# Nanobody substitutions against S-adenosylmethionine decarboxylase

The target is S-adenosylmethionine decarboxylase from Actinoplanes: MTRRGHQPSDGEFIFGLELVMDIDGCAPDVISDPGALRRYIAGLVEHIKMKPFGETWLHHFGHASAVAAGFTAFQAIETSSIIVHVSEGLDRVHINVFSCMPFDTGLAMDYSETFFGGSDTTFSILAR

The starting binder is a nanobody: EVQLVESGGGLVQAGGSLRLSCVASGILVSKSILAWYRQPPGNERDWVATIVKSYLLYADSVKGRFTVSRDNAKNTLYLQMNSLEPEDTATYYCWDYNTDIWGQGTLVTVSS

Backbone model:
């Protein structure tokens, strides 16, 4: 399956953005820690200058399989959302940042990679 | 064990400068998301600055006056504070986002 994205040209008007990224080689102790995941989301929201709405929704799924096991986190942001899916068996996180407002996707990727200690990132940036 | 130790605080006249240091152990500042926070007397902790990779991020109240930096060889985070105002009076803390470890803080008092 091919994921395709459009990166805005210099000078192109951008209403909003969606960043989709998969981070491999994540620190196991970080991705399995619900406190760390809450801090990750809070810090991301703060640094890309968004306003959170309500508490972070966070639950652990895939109880019978280490490969399928992991947290799912969802944070509503005013007009936007952040979703994080963890695969503990793969030391991988899947992150989707959707915003009806532009945000610094480079900062979001650098912050996320540094937070999780990831080795490889695959991403798509979509103009919305 | 992760430890963060702040130093460099003190009494300074308005318009003056100070440089704060935060020496880290148990983590590498080059591979961390590190921030400065401050707590004015009787108030909540406020975000001041964050460094992550090449990004330097500042609260609006300190932008243009404060500079965050790091020395990877000394494993130390710095906050250069210029044009200090009485409103900058606070205990300054460094914080590691991933480990949720705070330093003990260093007091900065800016007199008018």
């Amino acid at each position: 399956m091919t994921r395709r994205g459009h990166q805005p040209s210099d000078g192109e008007f951008i209403f909003g953005l969606e960043l989709v990224m998969d981070i491999d080689g994540c620190a196991p102790d970080v991705i399995s820690d619900p406190g760390a995941l809450r801090r990750y989301i809070a810090g991301l929201v703060e640094h890309i200058k968004m306003k959170p709405f309500g508490e972070t929704w966070l639950h652990h799924f895939g109880h019978a399989s280490a490969v399928a096991a992991g947290f799912t986190a969802f944070q509503a942001i005013e007009t936007s959302s952040i979703i994080v899916h963890v695969s503990e068996g793969l030391d991988r996180v899947h992150i989707n940042v959707f915003s009806c407002m532009p945000f610094d996707t480079g900062l979001a990727m650098d912050y996320s990679e540094t937070f999780f200690g990831g080795s490889d990132t695959t991403f798509s940036i979509l103009a919305r | 064990e992760v430890q963060l130790v702040e130093s460099g605080g003190g009494l300074v006249q308005a318009g003056g400068s100070l440089r704060l240091s935060c020496v880290a152990s148990g983590i590498l500042v080059s591979k961390s998301i590190l921030a400065w926070y401050r707590q004015p007397p009787g108030n909540e902790r406020d975000w001041v600055a964050t460094i992550v990779k090449s990004y330097l991020l500042y609260a609006d109240s300190v932008k243009g006056r404060f500079t965050v930096s790091r020395d990877n060889a000394k494993n130390t985070l710095y906050l250069q504070m210029n044009s200090l105002e009485p409103e900058d009076t606070a205990t300054y803390y460094c914080w590691d986002y991933n480990t949720d470890i705070w330093g003990q803080g260093t007091l900065v008092t800016v007199s008018s």

The site is mostly helical. One stretch of the target presents Arg39, Gly43, Glu46 and His47, with Lys49 in a neighboring loop. Another runs from loop residue Asp104 through helical Gly106, Leu107, Asp110, Tyr111, Glu113, Thr114 and Phe115.

All structures and binding effects here, however believable, are computed rather than measured. Numbering is sequential along each chain, not by an antibody scheme. Each variant is built from and compared with the working design, the best so far, and substitutions are always in the binder.

## Glutamine in place of Tyr97

In CDR3, Tyr97 packs against target Gly43, His47 and Phe115 and hydrogen-bonds to Glu46 and His47, while its backbone bonds to Arg39. What does glutamine do here?

Prediction: Affinity stays about level, and tyrosine is kept. Glutamine retains the bonds to target Arg39 and His47 and engages Tyr111, perhaps offsetting the ring's lost packing.

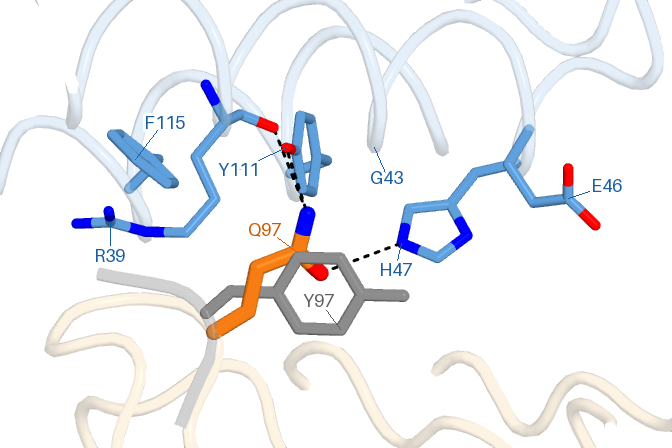
Glutamine in place of Tyr97 near target His47 and Tyr111, with the old side chain gray, the new one orange and target residues blue. The close-ups each come from a single predicted structure, whose polar contacts are dashed; the text counts only contacts that most of the models share.

## Threonine in place of Asp100

Asp100, in CDR3, lies against target Arg39 and forms a salt bridge with it. How does neutral threonine compare?

Prediction: Affinity falls, so aspartate stays. Threonine still touches Arg39, but the salt bridge goes, as does binder Asn98's backbone bond to that arginine. Charge pairing probably steadies the loop.

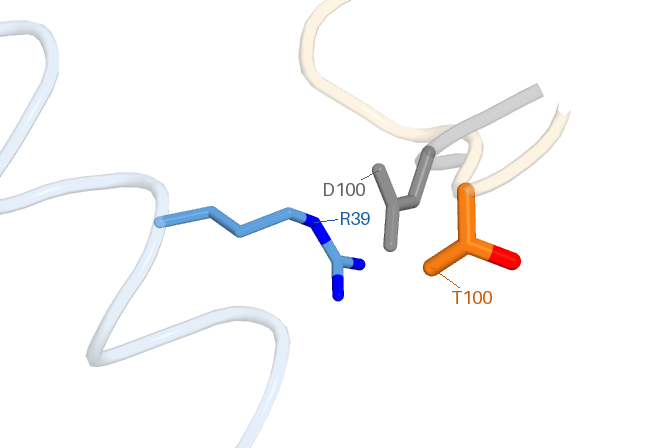
Threonine in place of Asp100, beside target Arg39.

## Arginine in place of Tyr97

Tyr97 rests its ring against target Gly43, His47 and Phe115. How does arginine fare there?

Prediction: This is a large loss, with no reliable binding pose, and is not kept. Since glutamine is tolerated, arginine's length or charge is a likelier cause than the missing ring.

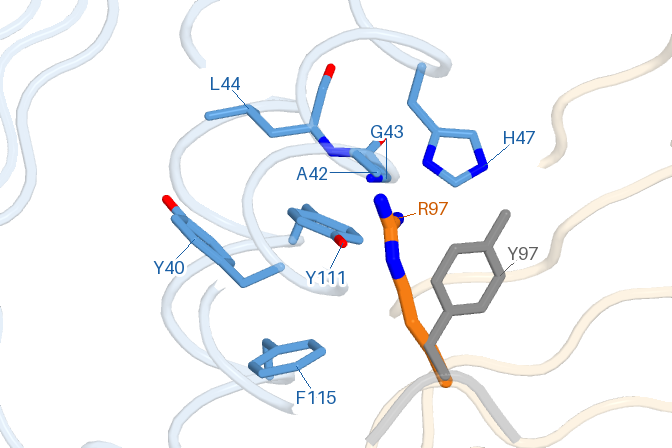
Arginine in place of Tyr97, overlaid on the earlier pose near target Gly43, His47 and Tyr111.

## Phenylalanine in place of Lys53

Lys53, in CDR2, forms salt bridges with target Asp110 and Glu113. What follows when phenylalanine takes over?

Prediction: The variant is far less likely to bind, by the model, and is dropped. No convincing complex emerges, presumably because a neutral ring cannot pair with those carboxylates.

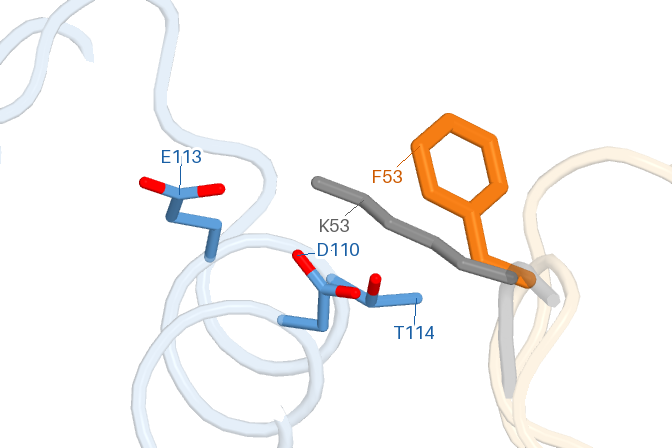
Phenylalanine in place of Lys53, overlaid on the earlier pose by target Asp110 and Glu113.

## Arginine in place of both Ser32 and Lys53

Ser32, in CDR1, only grazes target Thr114, while Lys53 pairs with Asp110 and Glu113. What do arginines at both positions bring?

Prediction: Affinity rises, and this becomes the working design. Arg32 remains peripheral. Arg53 keeps the salt bridges and adds a hydrogen bond to target Thr114, though it lies near the like-charged Arg3. That bond may help, but neither substitution is tested alone.

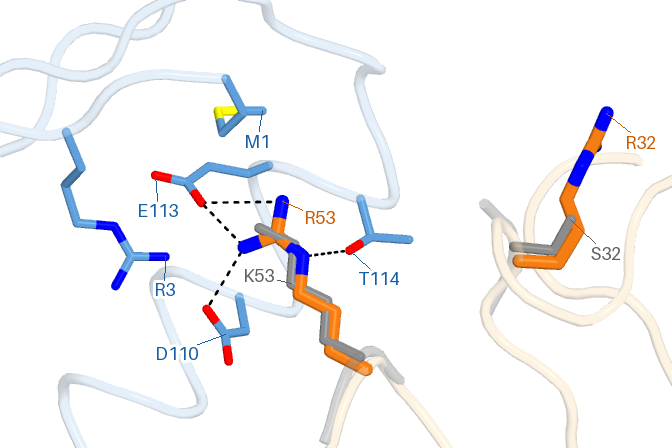
Arginine in place of Ser32 and Lys53, near target Arg3, Asp110, Glu113 and Thr114.

## Tryptophan in place of Tyr55, tyrosine in place of Asp100

Tyr55, in CDR2, lies along target Asp104, Gly106, Leu107 and Asp110, hydrogen-bonding to Asp104 and the Leu107 backbone. Asp100 pairs with target Arg39. What is the effect of tryptophan at 55 with tyrosine at 100?

Prediction: The pair is very harmful and is discarded. The model finds no dependable pose. Losing the hydroxyl at 55 or the charge at 100 could be responsible.

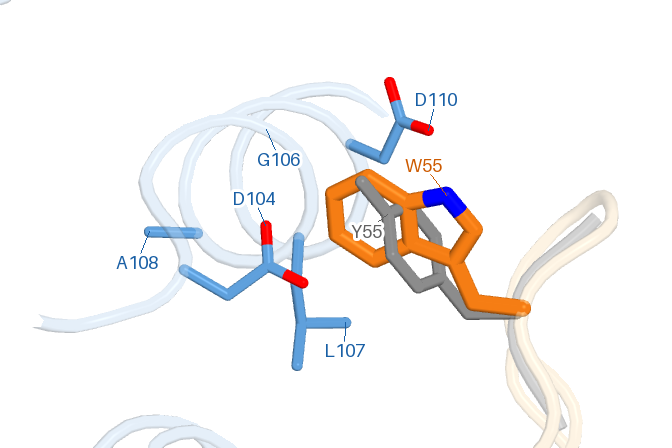
Tryptophan in place of Tyr55, overlaid on the earlier pose by target Asp104 and Leu107.

## Glutamate in place of Ser54

Ser54, in CDR2, has no lasting contact with the target. What does glutamate change?

Prediction: The substitution is harmless but brings no gain, so serine stays. Glutamate finds no partner either, which may explain the indifference.

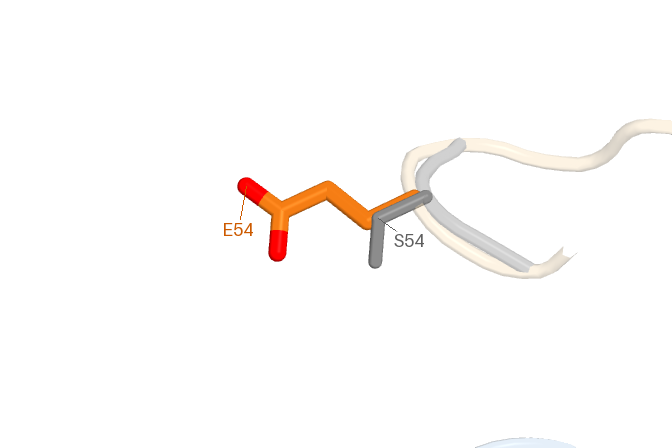
Glutamate in place of Ser54, with no target residue close enough to draw.

## Tyrosine in place of Asp100

Asp100 forms its salt bridge with target Arg39. How does tyrosine do as the only change?

Prediction: Affinity falls steeply, no credible pose remains, and aspartate is retained. Tyrosine removes the charge, as threonine does, and its bulk probably adds to the damage. This could suffice to explain the earlier paired loss, leaving tryptophan at 55 unjudged.

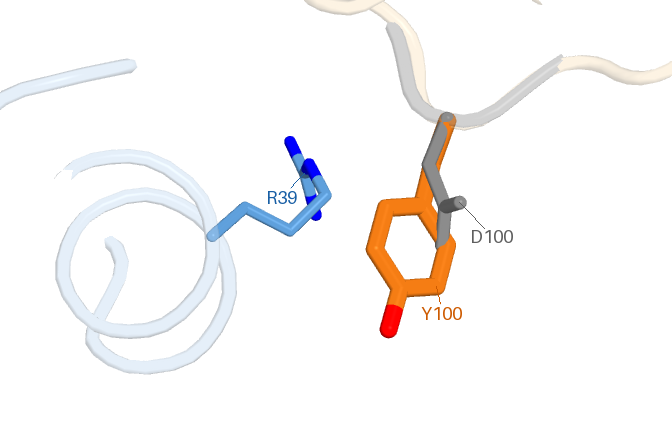
Tyrosine in place of Asp100, overlaid on the earlier pose by target Arg39.

## Tryptophan in place of Arg53

Arg53 pairs with target Asp110 and Glu113 and hydrogen-bonds to Thr114. What happens with tryptophan?

Prediction: A much weaker binder is expected, with no settled pose, so arginine stays. As with phenylalanine, aromatic surface seems a poor exchange for positive charge.

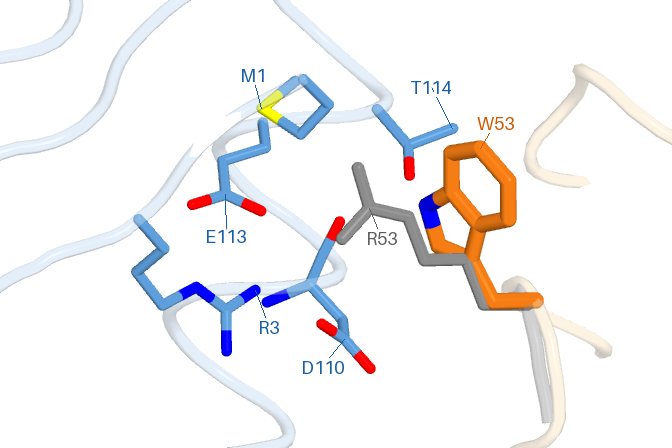
Tryptophan in place of Arg53, overlaid on the earlier pose by target Asp110, Glu113 and Thr114.

## Histidine in place of Arg32

Arg32 just brushes target Thr114. How does histidine compare?

Prediction: The substitution is helpful and joins the working design. Histidine makes the same faint contact, so the contacts do not explain the gain.

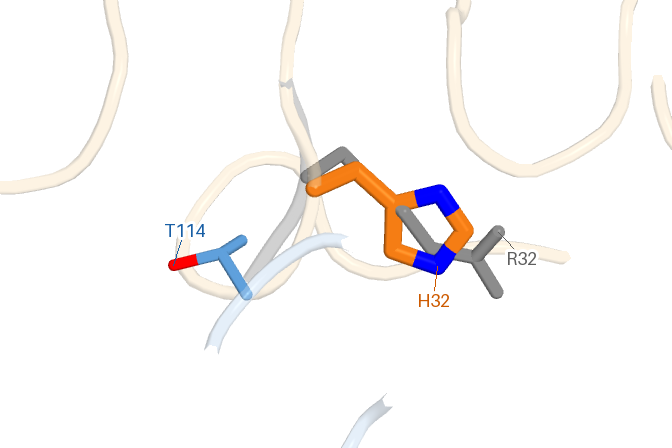
Histidine in place of Arg32, near target Thr114.

## Isoleucine in place of Leu57

Leu57, in CDR2, packs against target His47 and Leu107. What does its isomer isoleucine do?

Prediction: A stronger binder is expected, and isoleucine is carried forward. It keeps that packing, while target Lys49 gains contact with binder Trp47, a hydrogen bond to the Tyr58 backbone and a salt bridge with Asp60. Branching nearer the backbone may seat this stretch closer to the lysine.

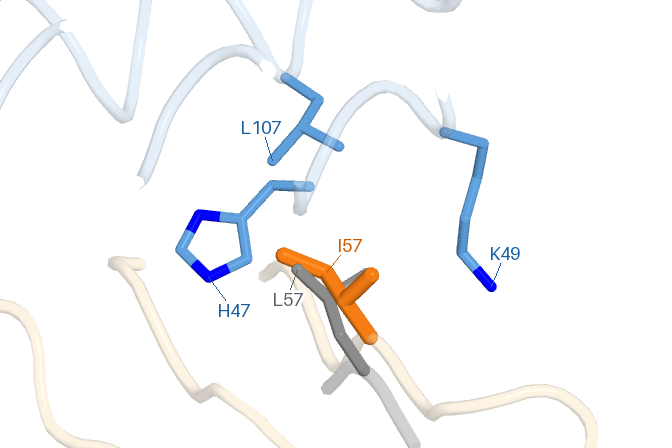
Isoleucine in place of Leu57, near target His47, Lys49 and Leu107.

## Isoleucine in place of Thr50, tyrosine in place of Arg53

Thr50, in CDR2, touches and hydrogen-bonds to target His47, and Arg53 engages Asp110, Glu113 and Thr114. How do isoleucine at 50 and tyrosine at 53 fare?

Prediction: Binding is far less likely, by the model, and neither is kept. No trustworthy pose appears. Another ring at 53 could account for this, so isoleucine's share is unknown.

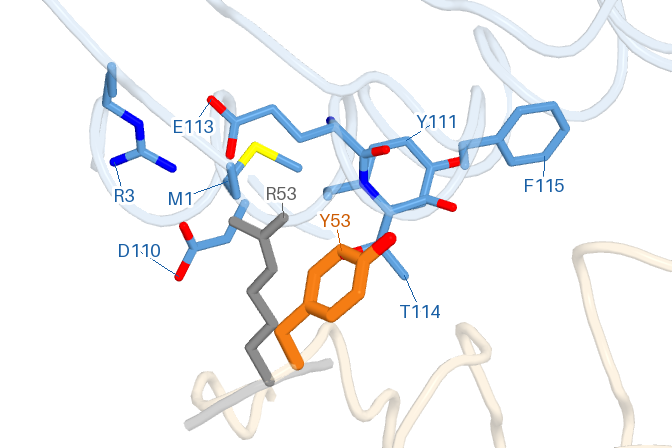
Tyrosine in place of Arg53, overlaid on the earlier pose by target Asp110 and Glu113.

## Serine in place of Thr99

Thr99, in CDR3, makes no persistent target contact. What comes of trimming it to serine?

Prediction: Affinity is essentially unchanged, and threonine stays. Serine also stands clear of the target, and binder Tyr97 loses its contact with target Gly43 at no evident cost.

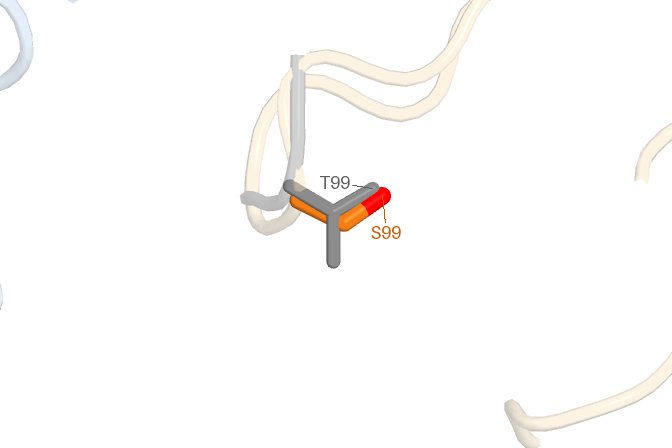
Serine in place of Thr99, with no target residue close enough to draw.

## Glycine in place of both Ala59 and Tyr97

Ala59, in CDR2, skims target Lys49. Tyr97 now contacts target Gly43 and His47, with its backbone bonded to Arg39. What do glycines at both positions do?

Prediction: The pair is about neutral and is not adopted. Gly59 still skims Lys49, Gly97 keeps only the backbone bond, and binder Val52 picks up target Tyr111. Together with the glutamine result, this suggests the ring at 97 is dispensable.

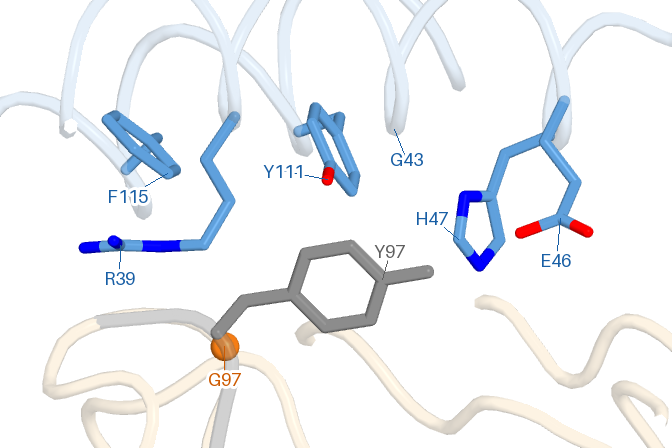
Glycine in place of Tyr97, near target Arg39, Gly43 and His47.

## Phenylalanine in place of Ile33

Ile33, in CDR1, nestles against target Tyr111, Thr114 and Phe115. How does phenylalanine suit this patch?

Prediction: The loss is large, with no clear docking, so isoleucine remains. The patch is largely hydrophobic, but probably too snug for a rigid ring.

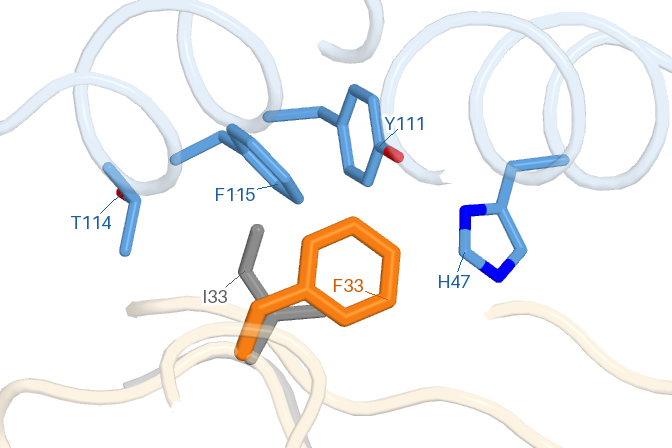
Phenylalanine in place of Ile33, overlaid on the earlier pose by target Tyr111, Thr114 and Phe115.

## Serine in place of Val52, tyrosine in place of Arg53

Val52, in CDR2, rests on target Thr114, beside Arg53's salt bridges to Asp110 and Glu113. What results from serine at 52 and tyrosine at 53?

Prediction: Affinity falls sharply, no reliable complex forms, and the variant is set aside. The lost charge is again a likely cause, though serine's effect cannot be separated.

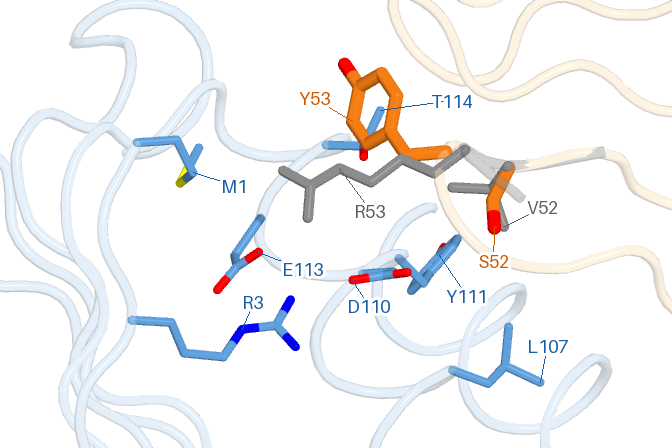
Serine in place of Val52 and tyrosine in place of Arg53, overlaid on the earlier pose by target Asp110, Glu113 and Thr114.

## Arginine in place of Thr50

Thr50 hydrogen-bonds to target His47, near Glu46. How does arginine perform there?

Prediction: It is strongly harmful, leaving no convincing pose, and threonine stays. Despite the nearby acid, there is probably too little room for so long a side chain.

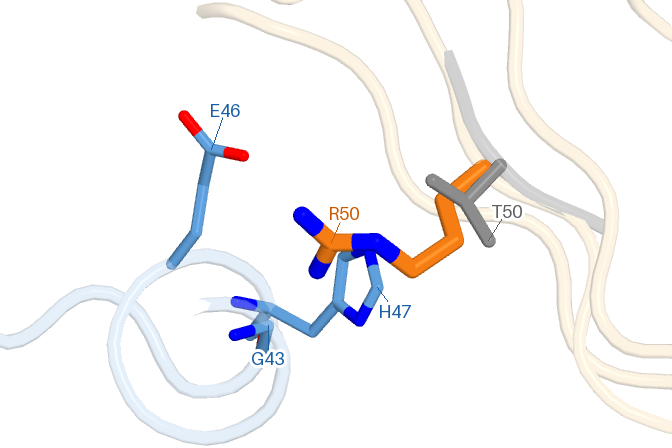
Arginine in place of Thr50, overlaid on the earlier pose by target Glu46 and His47.

## Histidine in place of Arg53, aspartate in place of Trp95

Arg53 engages target Asp110, Glu113 and Thr114, while Trp95, in CDR3, lies against target Arg39. What do histidine at 53 and aspartate at 95 yield?

Prediction: The variant is expected to be a much weaker binder and is not kept. His53 touches Asp110 without a salt bridge, and Asp95 finds no steady partner. Binder Tyr55 also loses target Asp104, and Tyr97 loses its bond to Arg39. Either substitution could contribute.

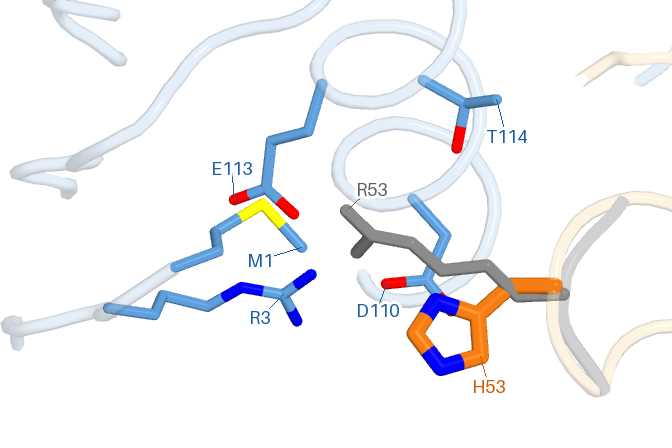
Histidine in place of Arg53, near target Asp110, Glu113 and Thr114.

## What this target wants from a binder

The best design overall has histidine in place of Ser32, arginine in place of Lys53 and isoleucine in place of Leu57: EVQLVESGGGLVQAGGSLRLSCVASGILVSKHILAWYRQPPGNERDWVATIVRSYLIYADSVKGRFTVSRDNAKNTLYLQMNSLEPEDTATYYCWDYNTDIWGQGTLVTVSS

It shows a large predicted gain over the start, with a confidently modelled interface.

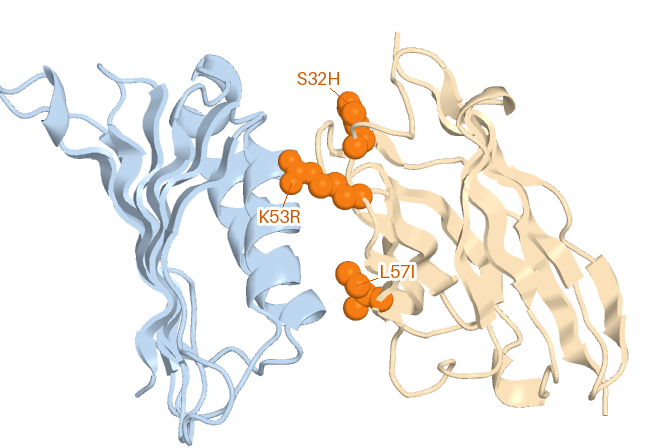
The final complex, with the target pale blue, the binder pale orange and side chains that differ from the start as orange spheres.

The predictions favor complementary charges: arginine at binder position 53 facing target Asp110 and Glu113, and aspartate at 100 facing target Arg39. Between them, they favor compact side chains: Ile33 against target Tyr111, Thr114 and Phe115, Thr50 against His47, and Ile57 against His47 and Leu107. With Ile57 present, binder Asp60 also pairs with target Lys49.

Binder Val52, Tyr55 and Trp95 contact the target too, but none is changed alone, so their requirements remain uncertain. Histidine is favored at 32 for unclear reasons, while 54 and 99 tolerate the substitutions tried and 97 accepts smaller neutral residues. The predictions argue against aromatic rings at 33, 53 and 100, removing the charge at 53 or 100, and arginine at 50 or 97.